# Side-chain changes in a minibinder against a DUF177 protein

A leucine in a loop of the target, a bacterial DUF177 domain-containing protein, offered a binder two things at once: a hydrophobic side chain to pack against and a backbone open to hydrogen bonding. The starting design, a helical minibinder of 64 residues, used both. All structures and binding effects described here came from computation, and none from measurement.

Target sequence: MKEENKYSIQFSGLAEGKHQFEFQISKDLLEIYGQTEINDMNIKVDALMEKTSRHMAFVFHIEGVINVQCDRCLDYFDLELNFDNKLHVIFGEETSDITDIDDRMVLSRKEDKIDLAKHFYDYINLQIPLKKIHSDDENGDSTCNKKMLDNLEKFLGEQSPSNKVDPRWDKLKHLHN

Starting binder: SRIERILRRLDRLMEENGAPANLKEDFRWVRFMRENGAPEARIYELIGQFVFRFDIFLRIKRRQ

Co-folded model of the target and the binder:
């Protein structure tokens, strides 16, 4: 099975009306499109497609986890993602996905399948939060890797002169939402 | 400063384009980090990450 078909839908043999598809998105998507803030991911997409002679309208529900580096302790952890996206595909003469209005793309009438990989990649990247810090526990305490925090404190002390305190790093170690 | 001019420009662009809640929250995080003394290099890195995502938003929601 070829990786380029993993995120594709063969629509040409499908009747008009509603169809459902499921995709499992993993690290292979990151390898296709290059560098990202994501170390690894495990994401499920539930797609509802409505097909007519003139268009395909998708509603995607995207849910799962991404593995990212914590901005405070520098260890890796999972962030949960849960969101929806839409894609409107119009059948036309030449395939294009950039010149459309309101999340539309044009797919050539000669095509019998649609590759959703780039769309999934973009949707996920749009949802990555800038704030990537371990959640607090039920008591409001940090769940960061304590050994990593201790090592960072030693390193910061070695970089700062022994007579100096860097208050910016102290603030960052105690940041929470 | 240069950073503040960049942030005001991004704020205007977000309002003009109807940025979604997640991007507004990310922008607030950049300002929070700056107000709490994060190094300028870190602030520029966060701005770059924000701009990357904002550009994706604009491509997906592009108005003609």
């Amino acid at each position: 099975m070829k990786e380029e078909n993993k995120y594709s839908i063969q629509f040409s043999g499908l009747a008009e009306g509603k169809h459902q598809f499921e995709f499992q998105i993993s690290k292979d998507l990151l390898e296709i499109y290059g560098q990202t803030e994501i170390n690894d991911m495990n994401i499920k997409v539930d797609a509802l497609m409505e097909k007519t002679s003139r268009h395909m309208a998708f509603v995607f529900h995207i849910e799962g986890v991404i593995n990212v580096q914590c901005d405070r302790c520098l260890d890796y952890f999972d962030l949960e993602l849960n969101f929806d996206n839409k894609l409107h595909v119009i059948f036309g003469e030449e395939t294009s996905d950039i010149t459309d209005i309101d999340d539309r793309m044009v797919l050539s009438r000669k095509e019998d399948k649609i590759d959703l990989a780039k769309h999934f990649y973009d949707y996920i990247n749009l949802q990555i939060p800038l704030k990537k810090i371990h959640s607090d526990d039920e008591n409001g305490d940090s769940t960061c890797n304590k050994k990593m925090l201790d090592n960072l404190e030693k390193f910061l002390g070695e970089q700062s002169p022994s007579n100096k305190v860097d208050p910016r790093w102290d603030k960052l170690k105690h940041l929470h939402n | 400063s240069r950073i503040e001019r960049i942030l005001r420009r991004l704020d205007r662009l977000m309002e003009e384009n109807g940025a979604p809640a997640n991007l507004k929250e990310d922008f607030r995080w950049v300002r929070f980090m700056r107000e709490n003394g994060a190094p300028e290099a870190r602030i520029y890195e966060l701005i770059g990450q924000f701009v990357f995502r904002f550009d994706i938003f604009l491509r997906i929601k592009r108005r003609q």

The binder's second helix lay against this leucine, target Leu130, and against Leu126 in the preceding target helix. Its third helix also met that helix and formed salt bridges with target Glu37, Asp71 and Asp122. Every change was made in the binder, and each variant was compared with the baseline, the best design up to that point.

## Valine in place of Leu23, histidine in place of Asp26

This variant ranked far worse than the starting design. Leu23 had packed against target Leu126, while Asp26 had touched target Leu130 and hydrogen-bonded to its backbone. No reliable binding arrangement emerged afterwards. Valine's shorter reach or histidine's bulk could have been responsible.

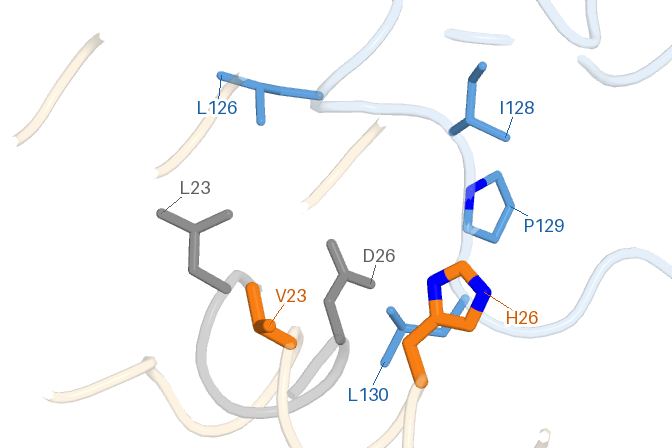
Val23 and His26 near target Leu126 and Leu130, with old side chains in gray, new ones in orange and target residues in blue. Dashes in these pictures mark polar contacts in a single prediction; a bond that most other predictions lack is treated as absent in the text.

## Asparagine in place of Asp26

Asparagine was predicted to stabilize the complex and entered the baseline. It kept both interactions with target Leu130 and added packing on Pro129. The binder shifted, bringing its Phe52 onto target Tyr121 and its Arg53 onto Leu130, while giving up Arg53's hydrogen bond to target Asn125 and Phe57's contact with Leu126. A neutral amide probably suited this hydrophobic spot because it can hydrogen-bond without burying a charge.

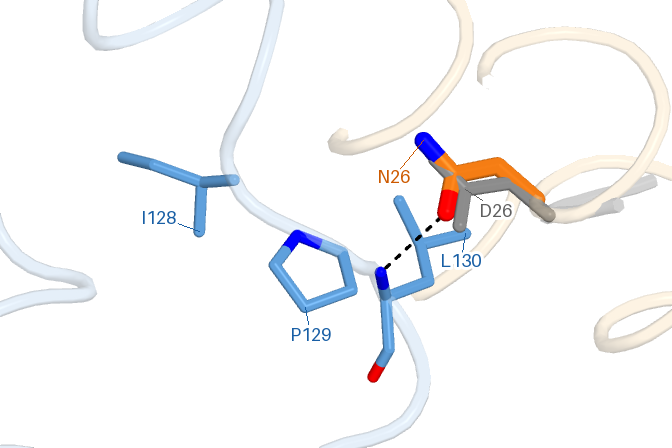
Asparagine in place of Asp26, beside target Ile128, Pro129 and Leu130.

## Tyrosine in place of Trp29, aspartate in place of Arg53

The modelled interface deteriorated sharply, leaving the binder's position uncertain. Trp29 had covered target Leu130, Lys131, Ile133 and Leu175. Arg53 had formed a salt bridge with target Glu37 and a hydrogen bond to the Ile128 backbone. A short, negative aspartate could plausibly replace neither bond, although its effect was not isolated.

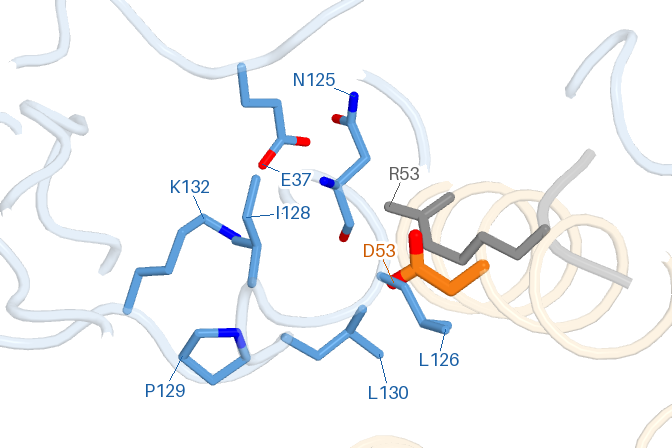
Aspartate in place of Arg53, with target Glu37, Ile128 and Lys132 among its neighbours.

## Tryptophan in place of Ile60

The variant ranked much worse. Ile60, in the third helix, had packed on target Asp103 and Tyr123, with a backbone hydrogen bond to Asp103. In a shifted pose, tryptophan packed on target Asp122, Tyr123 and Leu126 and hydrogen-bonded to Asp122, while its backbone bonded to Ile101. These contacts did not explain the loss, but the large ring may have forced a poorer overall fit.

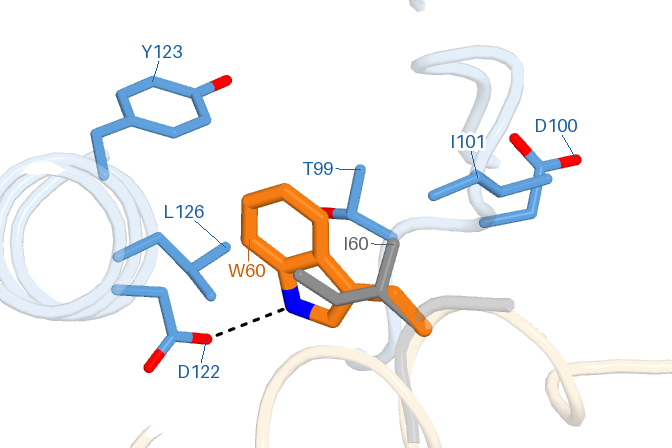
Tryptophan in place of Ile60 near target Asp122, Tyr123 and Leu126, with the old binder laid onto the new pose.

## Arginine in place of Gln49, threonine in place of Phe50

Together these changes were predicted to destabilize the complex greatly. Gln49 had packed between target Glu37 and Leu130, which Phe50 only grazed, and the variant found no convincing pose. Arginine may have crowded that space, or losing the phenyl ring may have loosened the binder's own packing.

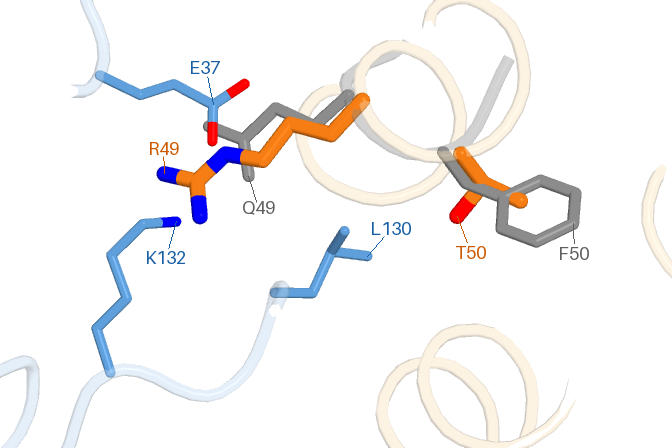
Arg49 and Thr50 laid onto the earlier pose, near target Glu37, Leu130 and Lys132.

## Leucine in place of Ile60

The ranking was essentially unchanged, and isoleucine stayed. The binder moved, and leucine merely brushed target Thr99, Asp100, Ile101, Asp122 and Leu126. Isoleucine's contacts with Asp103 and Tyr123 thus seemed dispensable, and modest size perhaps mattered more here than particular partners.

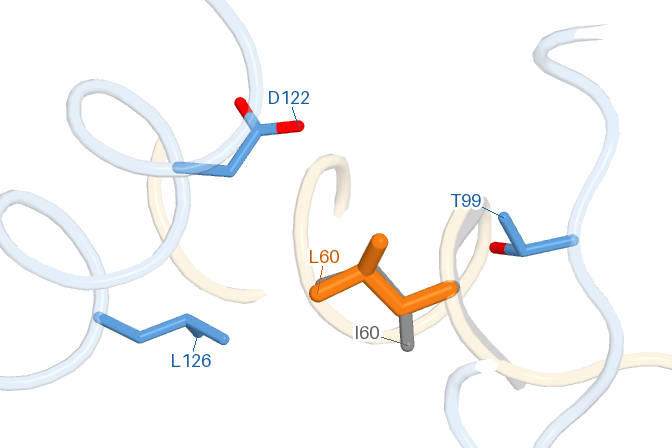
Leucine in place of Ile60 near target Thr99, Asp122 and Leu126, with the old binder laid onto the new pose.

## Glutamate in place of Arg9, tyrosine in place of Trp29

The modelled interface improved, and both changes were carried forward. Position 9, in the first helix, had no lasting target contact before or after. Tyrosine kept tryptophan's packing on target Leu130 and Lys131 but no longer reached Ile133 or Leu175, and the binder's Asn26 lost touch with Pro129. The contacts did not account for the gain, and neither change could be credited alone. Tyrosine's acceptability here did, however, point to Asp53 as the likelier cause of the earlier loss.

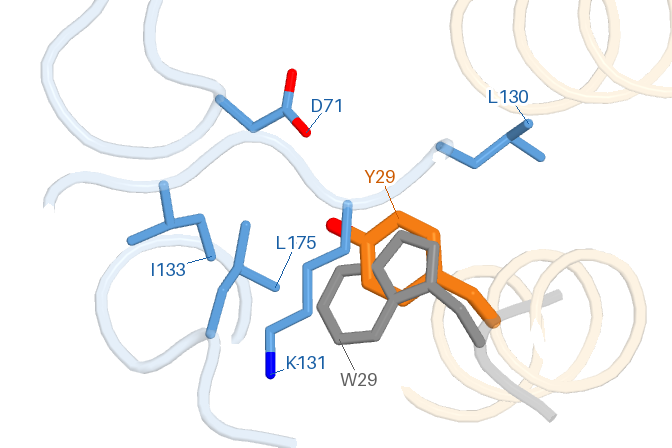
Tyrosine in place of Trp29, near target Leu130, Lys131, Ile133 and Leu175.

## Methionine in place of Asn26, phenylalanine in place of Tyr29

This pair ranked far below the baseline and gave no dependable pose. Both original residues had packed on target Leu130. Phenylalanine preserved the ring while dropping its hydroxyl, whereas methionine removed the amide suited to bonding with the Leu130 backbone, which made it the more plausible cause.

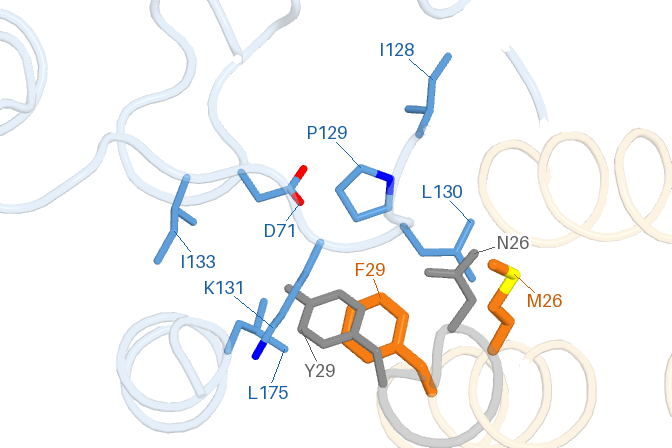
Met26 and Phe29 beside the target loop containing Pro129, Leu130 and Lys131.

## Glutamate in place of Asp11, lysine in place of Glu45

A large stabilization of the complex was predicted, and this variant became the baseline. Neither position, in the first and third helices respectively, touched the target consistently before or after. The only new contact was a hydrogen bond from the binder's terminal Gln64 to the backbone of target Asp102, which hardly explained so large a gain. Glutamate favors helices more than aspartate does, and lysine might complement the site's acidic residues at a distance, but both explanations were conjectural.

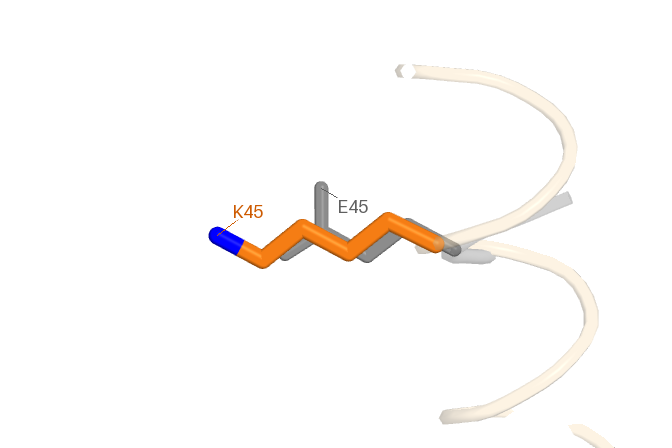
Lysine in place of Glu45, with no target residue close enough to be drawn.

## Threonine in place of Tyr29, methionine in place of Phe52

The variant ranked far worse, and the binder could not be placed with confidence. Tyr29 had lain on target Leu130 and Lys131, and Phe52 on target Asn125. Removing both rings probably cost flat packing surface on two helices at once.

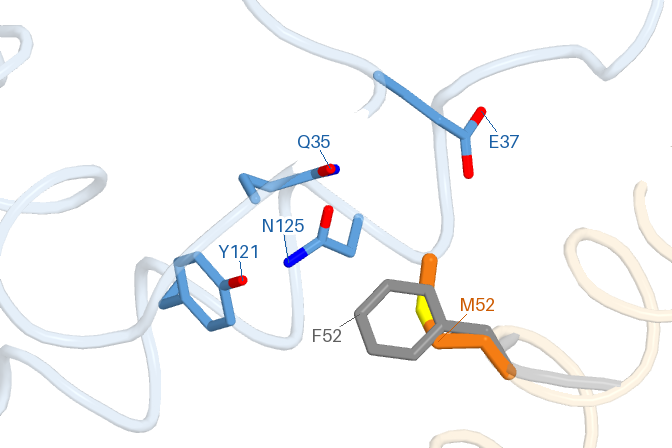
Methionine in place of Phe52, laid onto the earlier pose near target Tyr121 and Asn125.

## Leucine in place of Asn26, lysine in place of Arg59

A steep deterioration of the modelled interface followed, with no well-defined pose. Lysine retained the charge that Arg59 had used to pair with target Asp122. Leucine resembled asparagine in size but had no side-chain group to bond with the backbone of target Leu130, making it the stronger suspect.

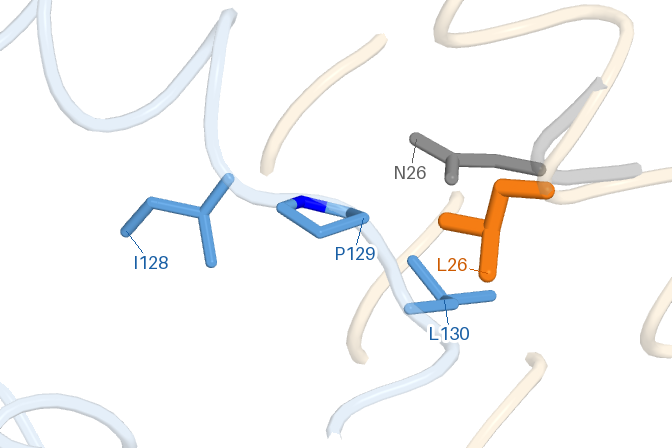
Leucine in place of Asn26, laid onto the earlier pose beside target Pro129 and Leu130.

## Leucine in place of Phe52

This single change was predicted to destabilize the complex severely. Phenylalanine had packed on target Asn125, whereas leucine only skimmed Gln35, Glu37, Tyr121 and Asn125. The binder shifted, gaining contacts from Phe32 and Asn36 to target Leu175 and Lys171, respectively, but losing Ile60's packing and Gln64's hydrogen bond. The ring appeared to seat the third helix in a way that a smaller aliphatic group could not.

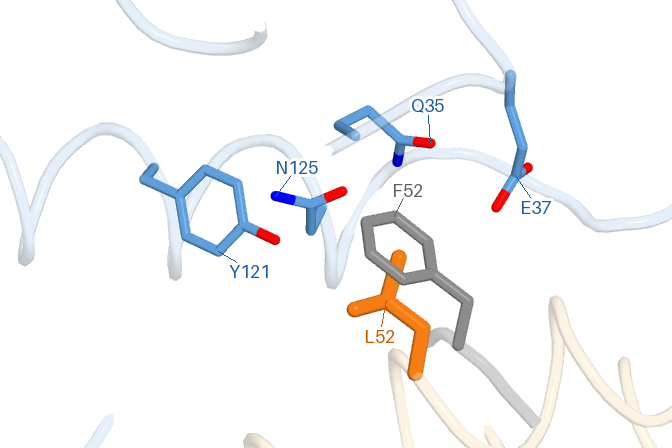
Leucine in place of Phe52, among target Gln35, Glu37, Tyr121 and Asn125.

## Lysine in place of Gln64

The variant ranked level with the baseline, so glutamine was retained. Lysine exchanged the hydrogen bond to target Asp102 for bonds to the Ile101 backbone and to Arg104, and packed on Ile101, Asp102 and Asp103. Extra contacts at a presumably mobile chain end seemed to be worth little.

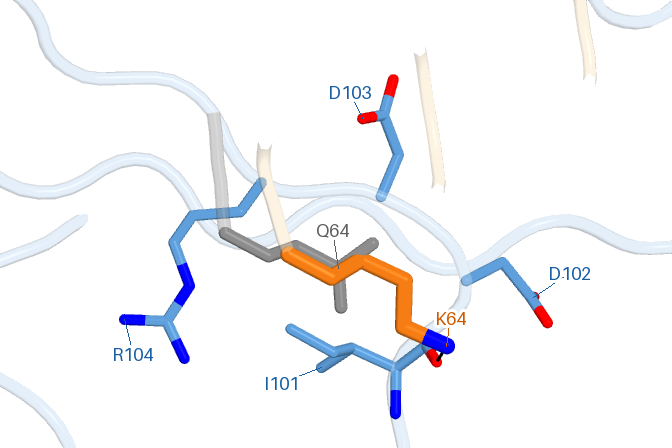
Lysine in place of Gln64, beside target Ile101, Asp102, Asp103 and Arg104.

## Glutamine in place of Arg59

The modelled interface neither improved nor deteriorated appreciably, and arginine remained. Arg59 had formed a salt bridge with target Asp122 while lying near the like charge of Lys118. Glutamine made no persistent contact, so attraction and repulsion may have been lost in roughly equal measure.

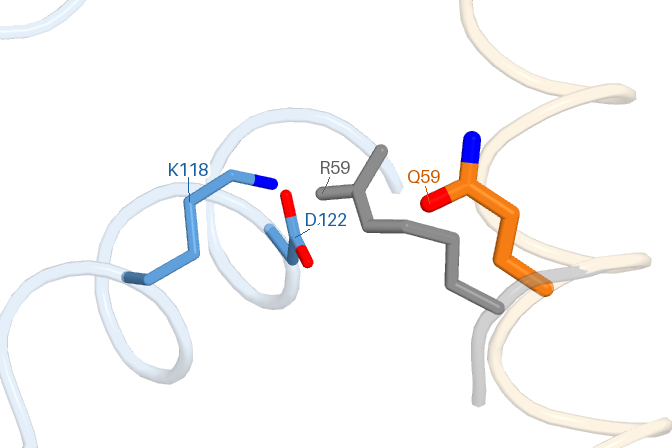
Glutamine in place of Arg59, near target Lys118 and Asp122.

## Phenylalanine in place of Asn26

Phenylalanine ranked far worse, with no credible bound arrangement. Asparagine had fitted against target Pro129 and Leu130 while bonding to the latter's backbone. A bulky, nonpolar ring probably both crowded the loop and left that backbone without its partner.

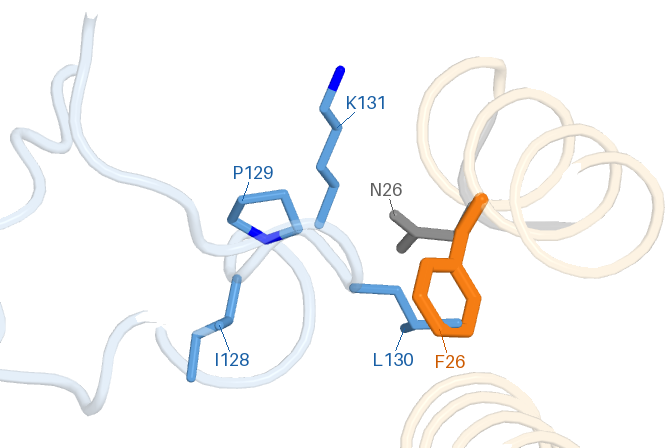
Phenylalanine in place of Asn26, laid onto the earlier pose beside target Pro129 and Leu130.

## Lysine in place of Gln49, phenylalanine in place of Arg53

These changes were predicted to destabilize the complex markedly, and the pose became unreliable. Both original residues had contacted target Glu37 and Leu130. Phenylalanine could reproduce neither Arg53's salt bridge nor its hydrogen bond to target Ile128, and the added lysine evidently did not rescue the variant.

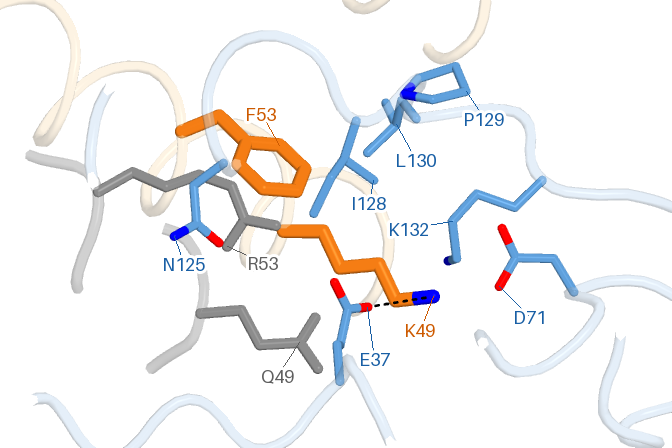
Lys49 and Phe53 near target Glu37, Ile128, Leu130 and Lys132.

## Aspartate in place of Asn26, histidine in place of Ile56

The ranking fell far below the baseline, and no trustworthy pose remained. Ile56 had packed along the target helix on Asp122, Asn125 and Leu126, where a polar ring might fit poorly. Aspartate reversed an earlier gain beside target Leu130 but had allowed a defined pose in the starting design, suggesting that histidine contributed to the loss.

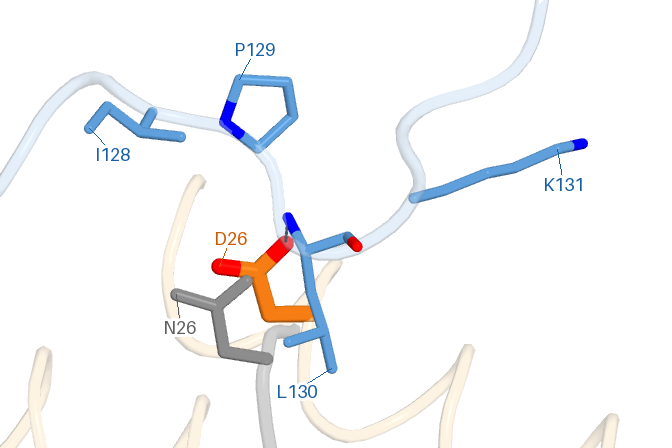
Aspartate in place of Asn26, beside target Pro129, Leu130 and Lys131.

## The resulting design and what the site favored

The best design carried Glu9, Glu11, Asn26, Tyr29 and Lys45 as its changes. It ranked far better than the start, with a confidently predicted interface.

Final binder: SRIERILRELERLMEENGAPANLKENFRYVRFMRENGAPEARIYKLIGQFVFRFDIFLRIKRRQ

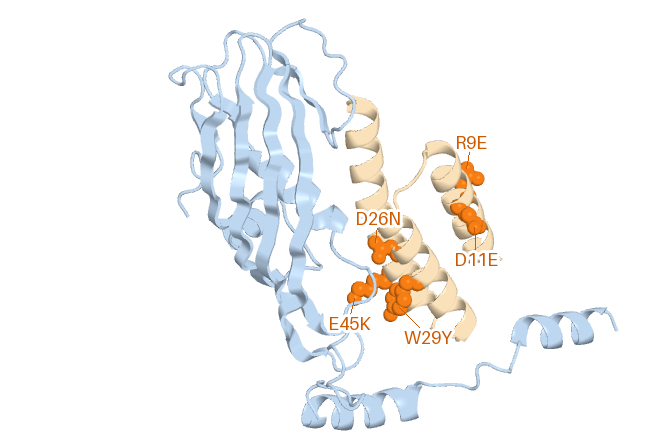
The final complex, with the target in pale blue, the binder in pale orange and the changed side chains as orange spheres.

The predictions favored surrounding target Leu130 with binder residues 26, 29, 46, 49 and 53. Position 26 called for a small hydrogen-bonding side chain, with asparagine preferred to aspartate, and position 29 accepted tyrosine or tryptophan. Gln49 and Arg53 linked this loop to target Glu37. Every variant that replaced either ranked far worse, although always alongside a second change.

Along the target helix, the favored design placed an aromatic ring at binder position 52 against Asn125, an isoleucine at 56 against Leu126, and Asn22 on the Leu126 backbone. Positions 59 and 64 were more forgiving, as was 60 when it remained a modest aliphatic residue. Positions away from the interface also merited attention, since a pair of them gave the largest predicted gain. The predictions argued against nonpolar or bulky residues at 26, leucine at 52, tryptophan at 60 and, less certainly, any loss of the arginine at 53.